# Engineering a nanobody against the thioesterase PaaI

The target is hydroxyphenylacetyl-CoA thioesterase PaaI, a bacterial enzyme. The site is mostly a surface of β-strands with adjoining loops, where hydrophobic side chains lie among charged and polar ones. The binder is a nanobody (VHH) of 116 residues.

Target sequence: MQQQAEKVVKTMLEKDAYSRWLGIELVKIAPGTAVVRMKVRGEMLNGFGVCHGGITYALADSAFAFAANTQGRISMSIQNSISYTRQVQLDDLLTASAVESSPGDKIAVYDVIVTNQRNEEVALFRGTVYRTSKELIAHA

Starting nanobody: QVQLQESGGGLVQPGGSLRLSCAASGDISRALGMGWYRQSPGKQRELVATIYGGDVTNHVYSVKGRFTISRENAKNAWYLQMNSLKPEDTGVYYCHARINIDRSSWGQGTQVTVSS

Residues are numbered sequentially along each chain, without an antibody numbering scheme. All structures and outcomes here come from computation, and none was measured in an experiment. Each mutant is made from the running best and compared with it, and its mutations are carried forward only if it ranks better.

## CDR2 between target Lys28 and Asn119

The first mutant, D55W, ranks worse than the starting design. Binder Asp55, in CDR2, lies against target Lys28 and forms a salt bridge with it. Tryptophan still rests on the lysine but cannot pair with its charge, and the backbone hydrogen bond from binder Gly53 to the same lysine disappears. Either the lost polar contacts or the bulk of the indole ring could be responsible.

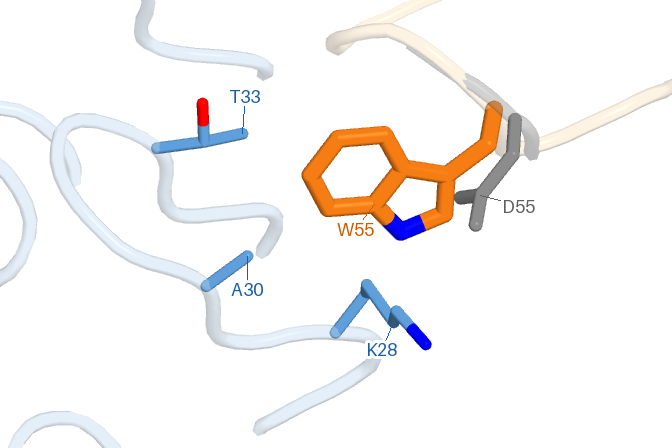
D55W is shown beside target Lys28, Ala30 and Thr33, with the old side chain in gray, the new one in orange and target residues in blue. These views use one predicted model apiece and draw its polar contacts as dashes; some don't hold up in repeat predictions, and the text doesn't count them.

Predicted binding is also weaker for G53R+D55I. Binder Arg53 reaches target Val99 in place of the glycine's hydrogen bond to Lys28, while Ile55 finds no lasting partner. CDR1 is affected too: binder Arg30 leaves target Pro103, and binder Leu32 leaves target Val99 and Val112. The arginine may crowd the neighboring loop, although the effects of the two mutations cannot be separated.

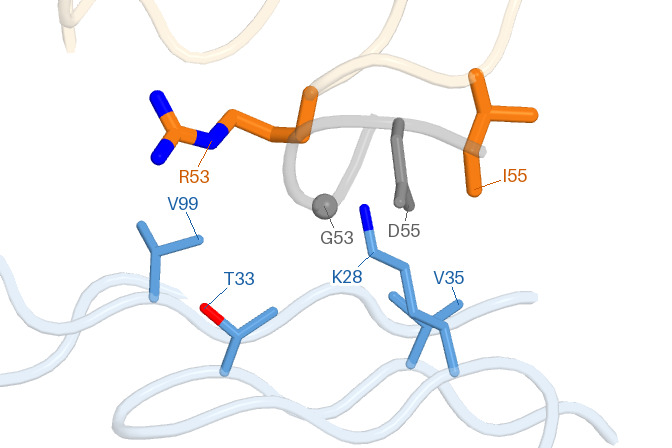
G53R+D55I is shown with target Lys28, Thr33, Val35 and Val99.

Y52R ranks better and becomes the running best. Binder Tyr52, in CDR2, lies on target Ile113 and Thr115, and arginine keeps only the Ile113 contact. Binder Gly53 and Asp55 also lose their hold on target Lys28, so the contacts do not explain the gain. They do show that a design can improve without the Lys28 salt bridge, which cautions against blaming the earlier setbacks on that bridge alone.

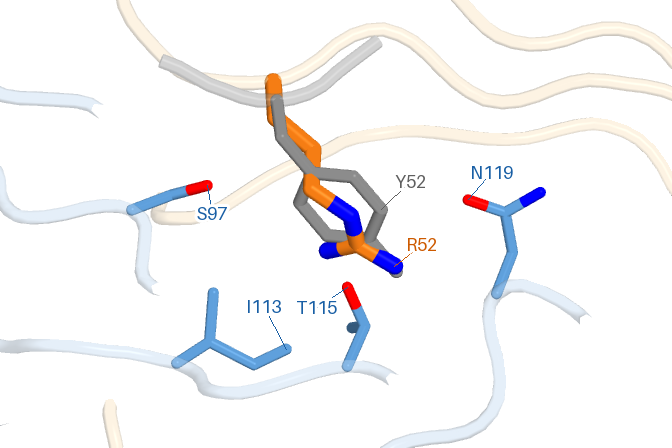
Y52R is shown with target Ser97, Ile113, Thr115 and Asn119.

N58Y leaves predicted binding about the same and is not kept. At this CDR2 position, asparagine and tyrosine both lean on Asn119 in a target loop. The ring appears to fit there, but it gains no new partner.

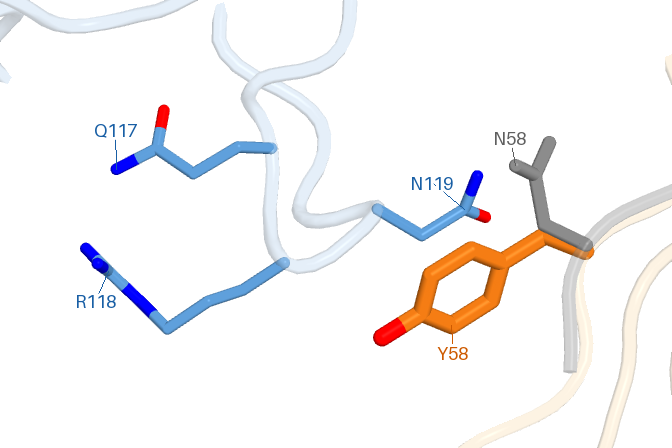
N58Y is shown beside target Gln117, Arg118 and Asn119.

## The three CDRs across the strands

The double mutant R30S+R98Y ranks far worse. In the running best, Arg30 of CDR1 forms a salt bridge with target Glu100, hydrogen-bonds to its backbone and lies against Ser101 and Pro103. Arg98 of CDR3 pairs with target Glu121 and touches Leu124. The mutant cannot be placed reliably on the target, so its contacts are unknown. Neither serine nor tyrosine supplies a positive charge for these glutamates, which is a plausible cause, though this mutant cannot tell us how much each change costs.

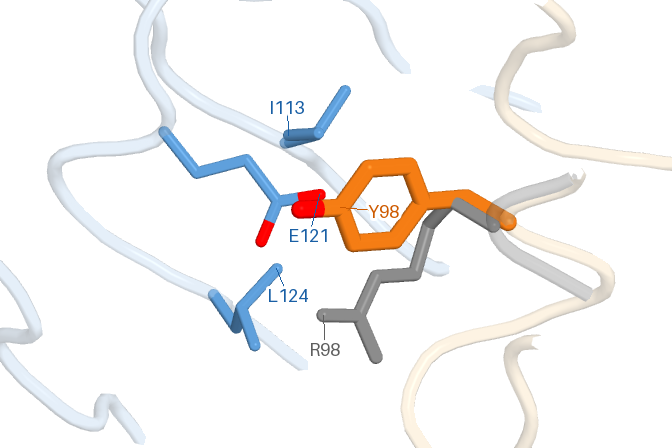
R98Y, from the double mutant laid onto the earlier design's pose, is shown with target Ile113, Glu121 and Leu124.

L32Y+I101D is expected to hurt binding severely, and it too yields no trustworthy model of the complex. Binder Leu32, in CDR1, normally sits among target Val99, Asp111, Val112 and Ile113, while binder Ile101, in CDR3, covers target Asp111, Leu124, Phe125 and Arg126. These aliphatic side chains suit the largely nonpolar strand surface. Tyrosine may be too large for the first position and aspartate too polar for the second.

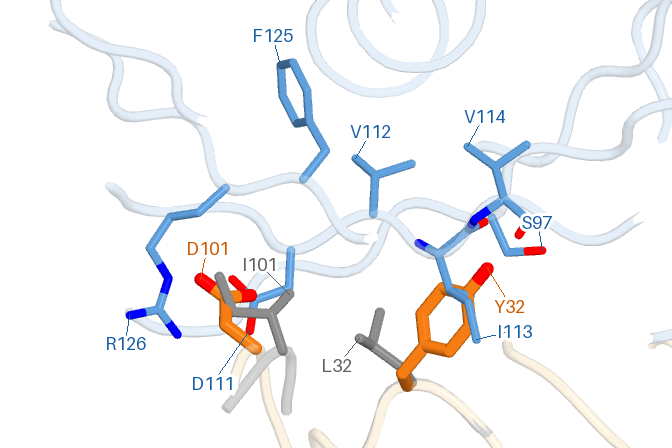
L32Y+I101D is laid onto the earlier design's pose, near target residues including Asp111, Ile113, Phe125 and Arg126.

With G54T the ranking hardly moves, and the running best stands. Binder Gly54, in CDR2, only grazes target Lys28 and Thr33, and threonine adds an equally faint contact with Ala30. The salt bridge from binder Asp55 to target Lys28 returns without evident benefit, another sign that it contributes little.

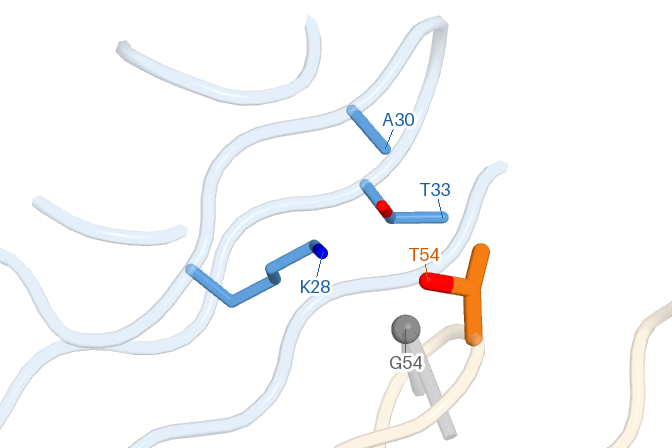
G54T is shown with target Lys28, Ala30 and Thr33.

I101D alone makes predicted binding far weaker. No dependable pose emerges, so this half of the earlier double mutant is enough to cause a large loss. The likely reason is that it removes the isoleucine's packing on target Leu124 and Phe125 and puts a carboxylate beside target Asp111. The nearby positive charge of target Arg126 apparently does not compensate.

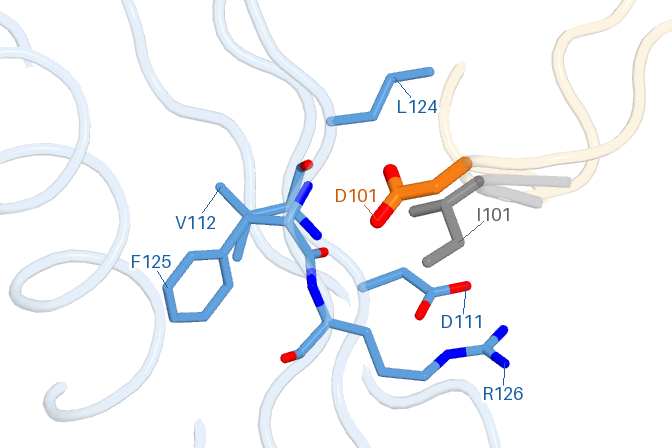
I101D is laid onto the earlier design's pose beside target Asp111, Val112, Leu124, Phe125 and Arg126.

L32D likewise ranks far worse, leaving the position of the nanobody uncertain. The leucine's surroundings suggest why. An aspartate between target Val99 and Ile113 would have to shed water with little in return, and it would face the like charge of target Asp111.

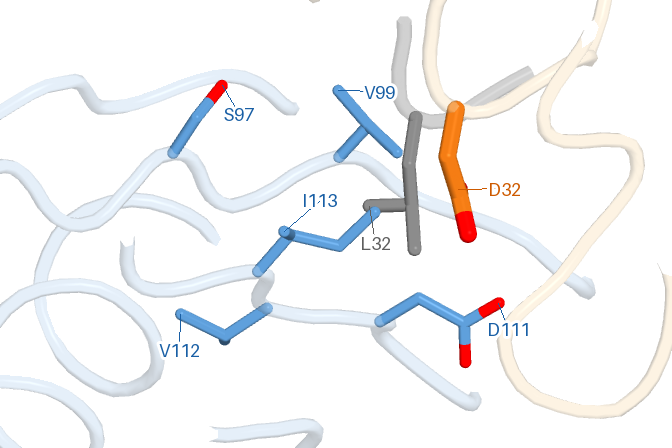
L32D is shown with target Ser97, Val99, Asp111, Val112 and Ile113.

Predicted binding falls sharply with R98S, and again the complex cannot be modelled with confidence. Serine is neutral and short, so it can reproduce neither the arginine's salt bridge to target Glu121 nor, presumably, its contact with Leu124. A need for a long, positive side chain here would fit both this mutant and R30S+R98Y. The separate importance of binder Arg30 remains unresolved.

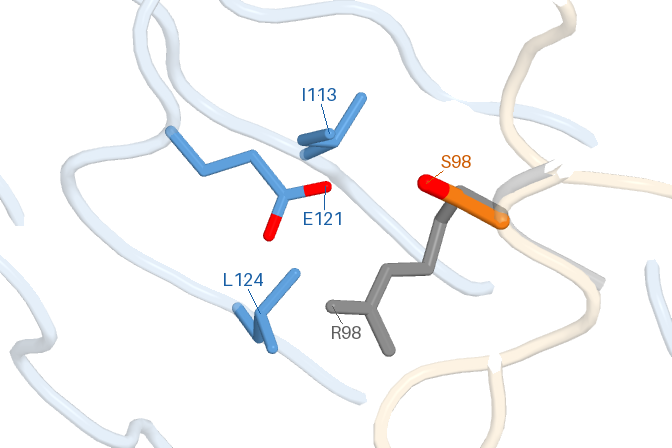
R98S is laid onto the earlier design's pose beside target Ile113, Glu121 and Leu124.

G54D is expected to hurt a great deal. Little changes locally, since the aspartate only brushes target Lys28 and Val35, much as glycine brushes Lys28 and Thr33. The losses appear in CDR1, where binder Arg30 gives up its salt bridge to target Glu100 and its packing on Ser101 and Pro103. Because threonine is tolerated at position 54, the charge is a likelier culprit than the mere presence of a side chain. An acid next to binder Asp55 may shift how the loops sit.

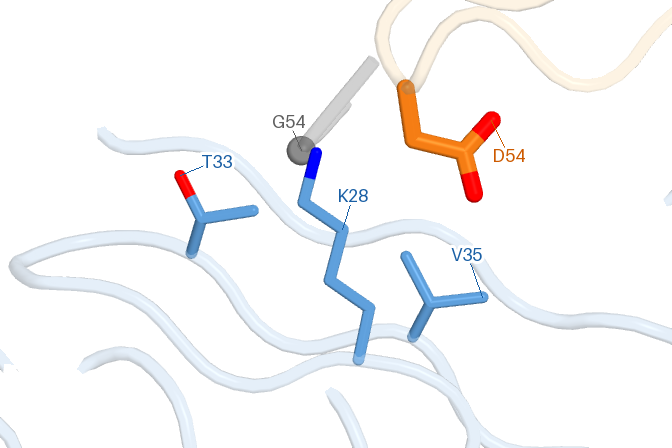
G54D is shown with target Lys28, Thr33 and Val35.

N58Y+I101V ranks better, and both mutations join Y52R in the running best. Binder Tyr58 rests on target Asn119, as asparagine does. Binder Val101 loses the isoleucine's contact with target Phe125 but keeps Asp111, Leu124 and Arg126, and it gains a backbone hydrogen bond to Asp111. Since N58Y alone is neutral, the gain probably comes from the valine, by itself or together with the tyrosine. A shorter side chain that is still hydrophobic may let the CDR3 backbone approach the strand more closely.

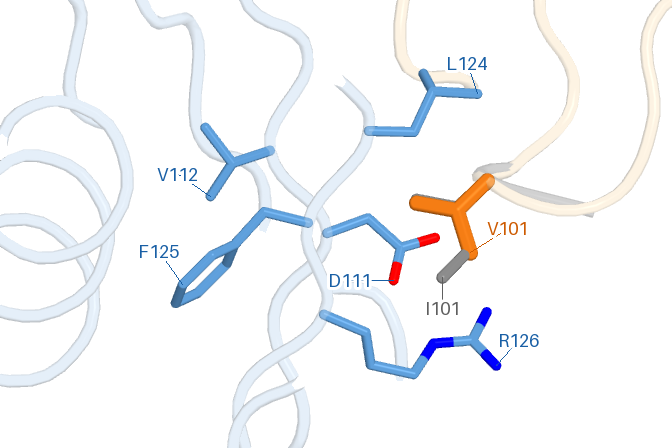
I101V is shown with target Asp111, Val112, Leu124, Phe125 and Arg126.

## The CDR1 and CDR2 side of the interface

G54L makes no appreciable difference to predicted binding and is not carried forward. Where glycine scarcely meets the target, leucine lies against Lys28, Ile29, Ala30 and Thr33 and makes a backbone hydrogen bond to Lys28. Binder Thr50 also gains contact with target Asn119, and binder Tyr58 with target Arg118. A more extensive interface therefore need not rank better, and the contacts do not reveal what offsets these additions.

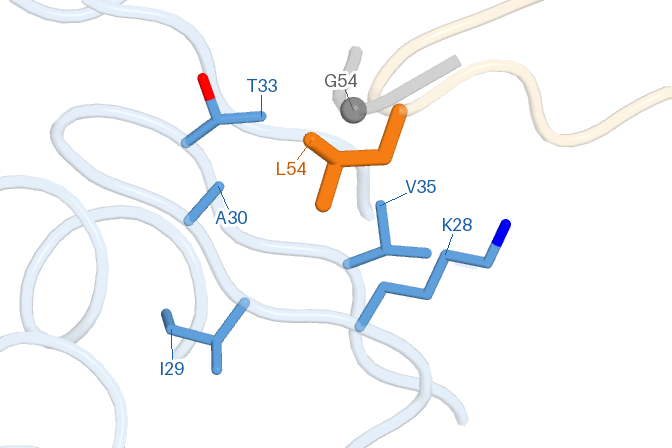
G54L is shown with target Lys28, Ile29, Ala30, Thr33 and Val35.

The CDR1 mutant M34L ranks about level with the running best, so methionine stays. Neither side chain makes lasting contact with the target. Elsewhere, binder Arg52 comes to touch target Thr115 and binder Asp55 regains its salt bridge to target Lys28, but these indirect changes bring no net advantage.

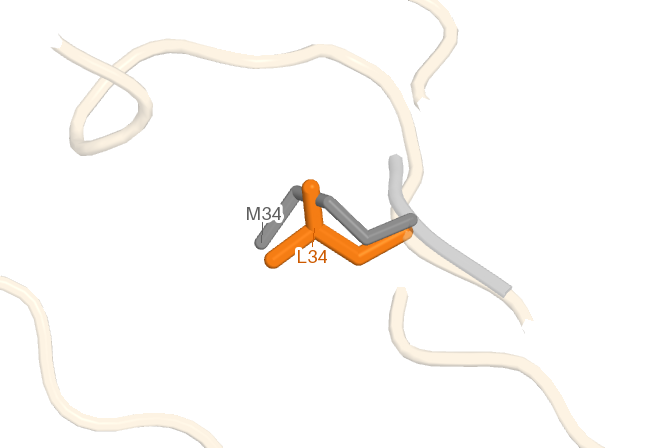
M34L is shown with no target residue close enough to be drawn.

Predicted binding is stronger with G33M, which is added to the running best. Binder Gly33, in CDR1, has no stable contact, whereas methionine extends onto target Ile113 and Thr115. Binder Arg52 meanwhile leaves Ile113, settles against target Val35 and gains hydrogen bonds to target Ser97 and Thr115. The two residues seem to divide the work: the flexible, nonpolar methionine covers the isoleucine, and the arginine turns toward hydroxyl-bearing residues that suit its guanidinium group.

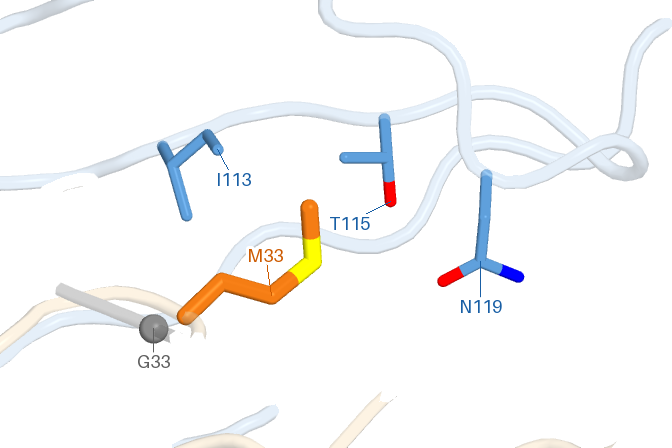
G33M is shown with target Ile113, Thr115 and Asn119.

L32Y+G53R ranks far worse and gives no reliable bound arrangement. It replaces the binder leucine seated among target Val99, Asp111, Val112 and Ile113, along with a glycine that just skims target Thr33 and Val35. Both replacements are larger, so crowding is a reasonable inference. Each has appeared in another unfavorable pair, but neither is tested alone, and the blame cannot be assigned.

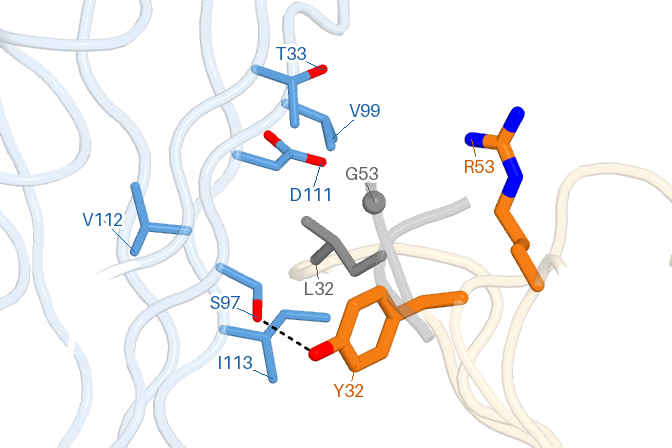
L32Y+G53R is shown with target Thr33, Ser97, Val99, Asp111, Val112 and Ile113.

R52T is expected to hurt, and arginine is retained. In the running best, binder Arg52 lies on target Val35 and hydrogen-bonds to Ser97, Thr115 and Asn119. Threonine makes only glancing contact with Ser97 and Asn119, and binder Arg98 loses a contact with target Ile113. Although threonine can form hydrogen bonds, it is probably too short to span these partners. Tyrosine, the original residue, has more reach but lacks arginine's flexibility and multiple donor groups.

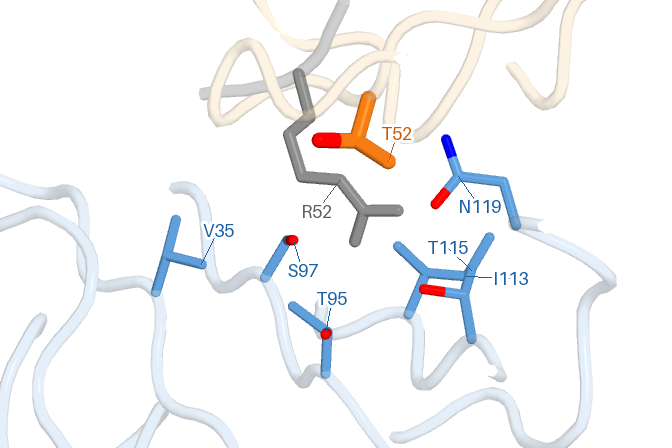
R52T is shown with target Val35, Thr95, Ser97, Ile113, Thr115 and Asn119.

## The interface as a whole

The best design overall is G33M+Y52R+N58Y+I101V. It ranks far better than the starting nanobody, and its interface is predicted with confidence.

Final nanobody: QVQLQESGGGLVQPGGSLRLSCAASGDISRALMMGWYRQSPGKQRELVATIRGGDVTYHVYSVKGRFTISRENAKNAWYLQMNSLKPEDTGVYYCHARINVDRSSWGQGTQVTVSS

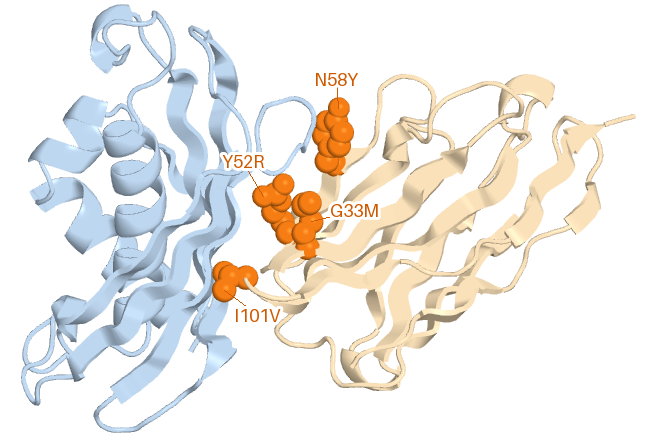
The final complex is shown with the target in pale blue, the binder in pale orange and the side chains that differ from the start as orange spheres.

Against this target, the predictions favor a hydrophobic center built from side chains of moderate size. Binder Leu32 and Met33 cover the strand surface around target Val99, Ile113 and Thr115, while binder Val101 lies on target Leu124 and bonds through its backbone to Asp111. Around this center they favor long, positive side chains, with binder Arg98 paired to target Glu121 and binder Arg52 hydrogen-bonded to target Ser97, Thr115 and Asn119. Salt bridges from binder Arg30 to target Glu100 and from binder Asp102 to target Arg126 are present in both the starting and final models, although neither residue is mutated alone.

There is more latitude at binder position 58, which accepts asparagine or tyrosine, at 34, which accepts methionine or leucine, and at 54, which accepts glycine, threonine or leucine. Extra contacts with target Lys28 bring little predicted gain. The changes most clearly disfavored are aspartate at binder position 32, 54 or 101 and a short side chain in place of Arg52 or Arg98. Tryptophan at 55 is also expected to hurt, and bulky residues at 32 and 53 deserve caution, though the evidence against them comes only from double mutants.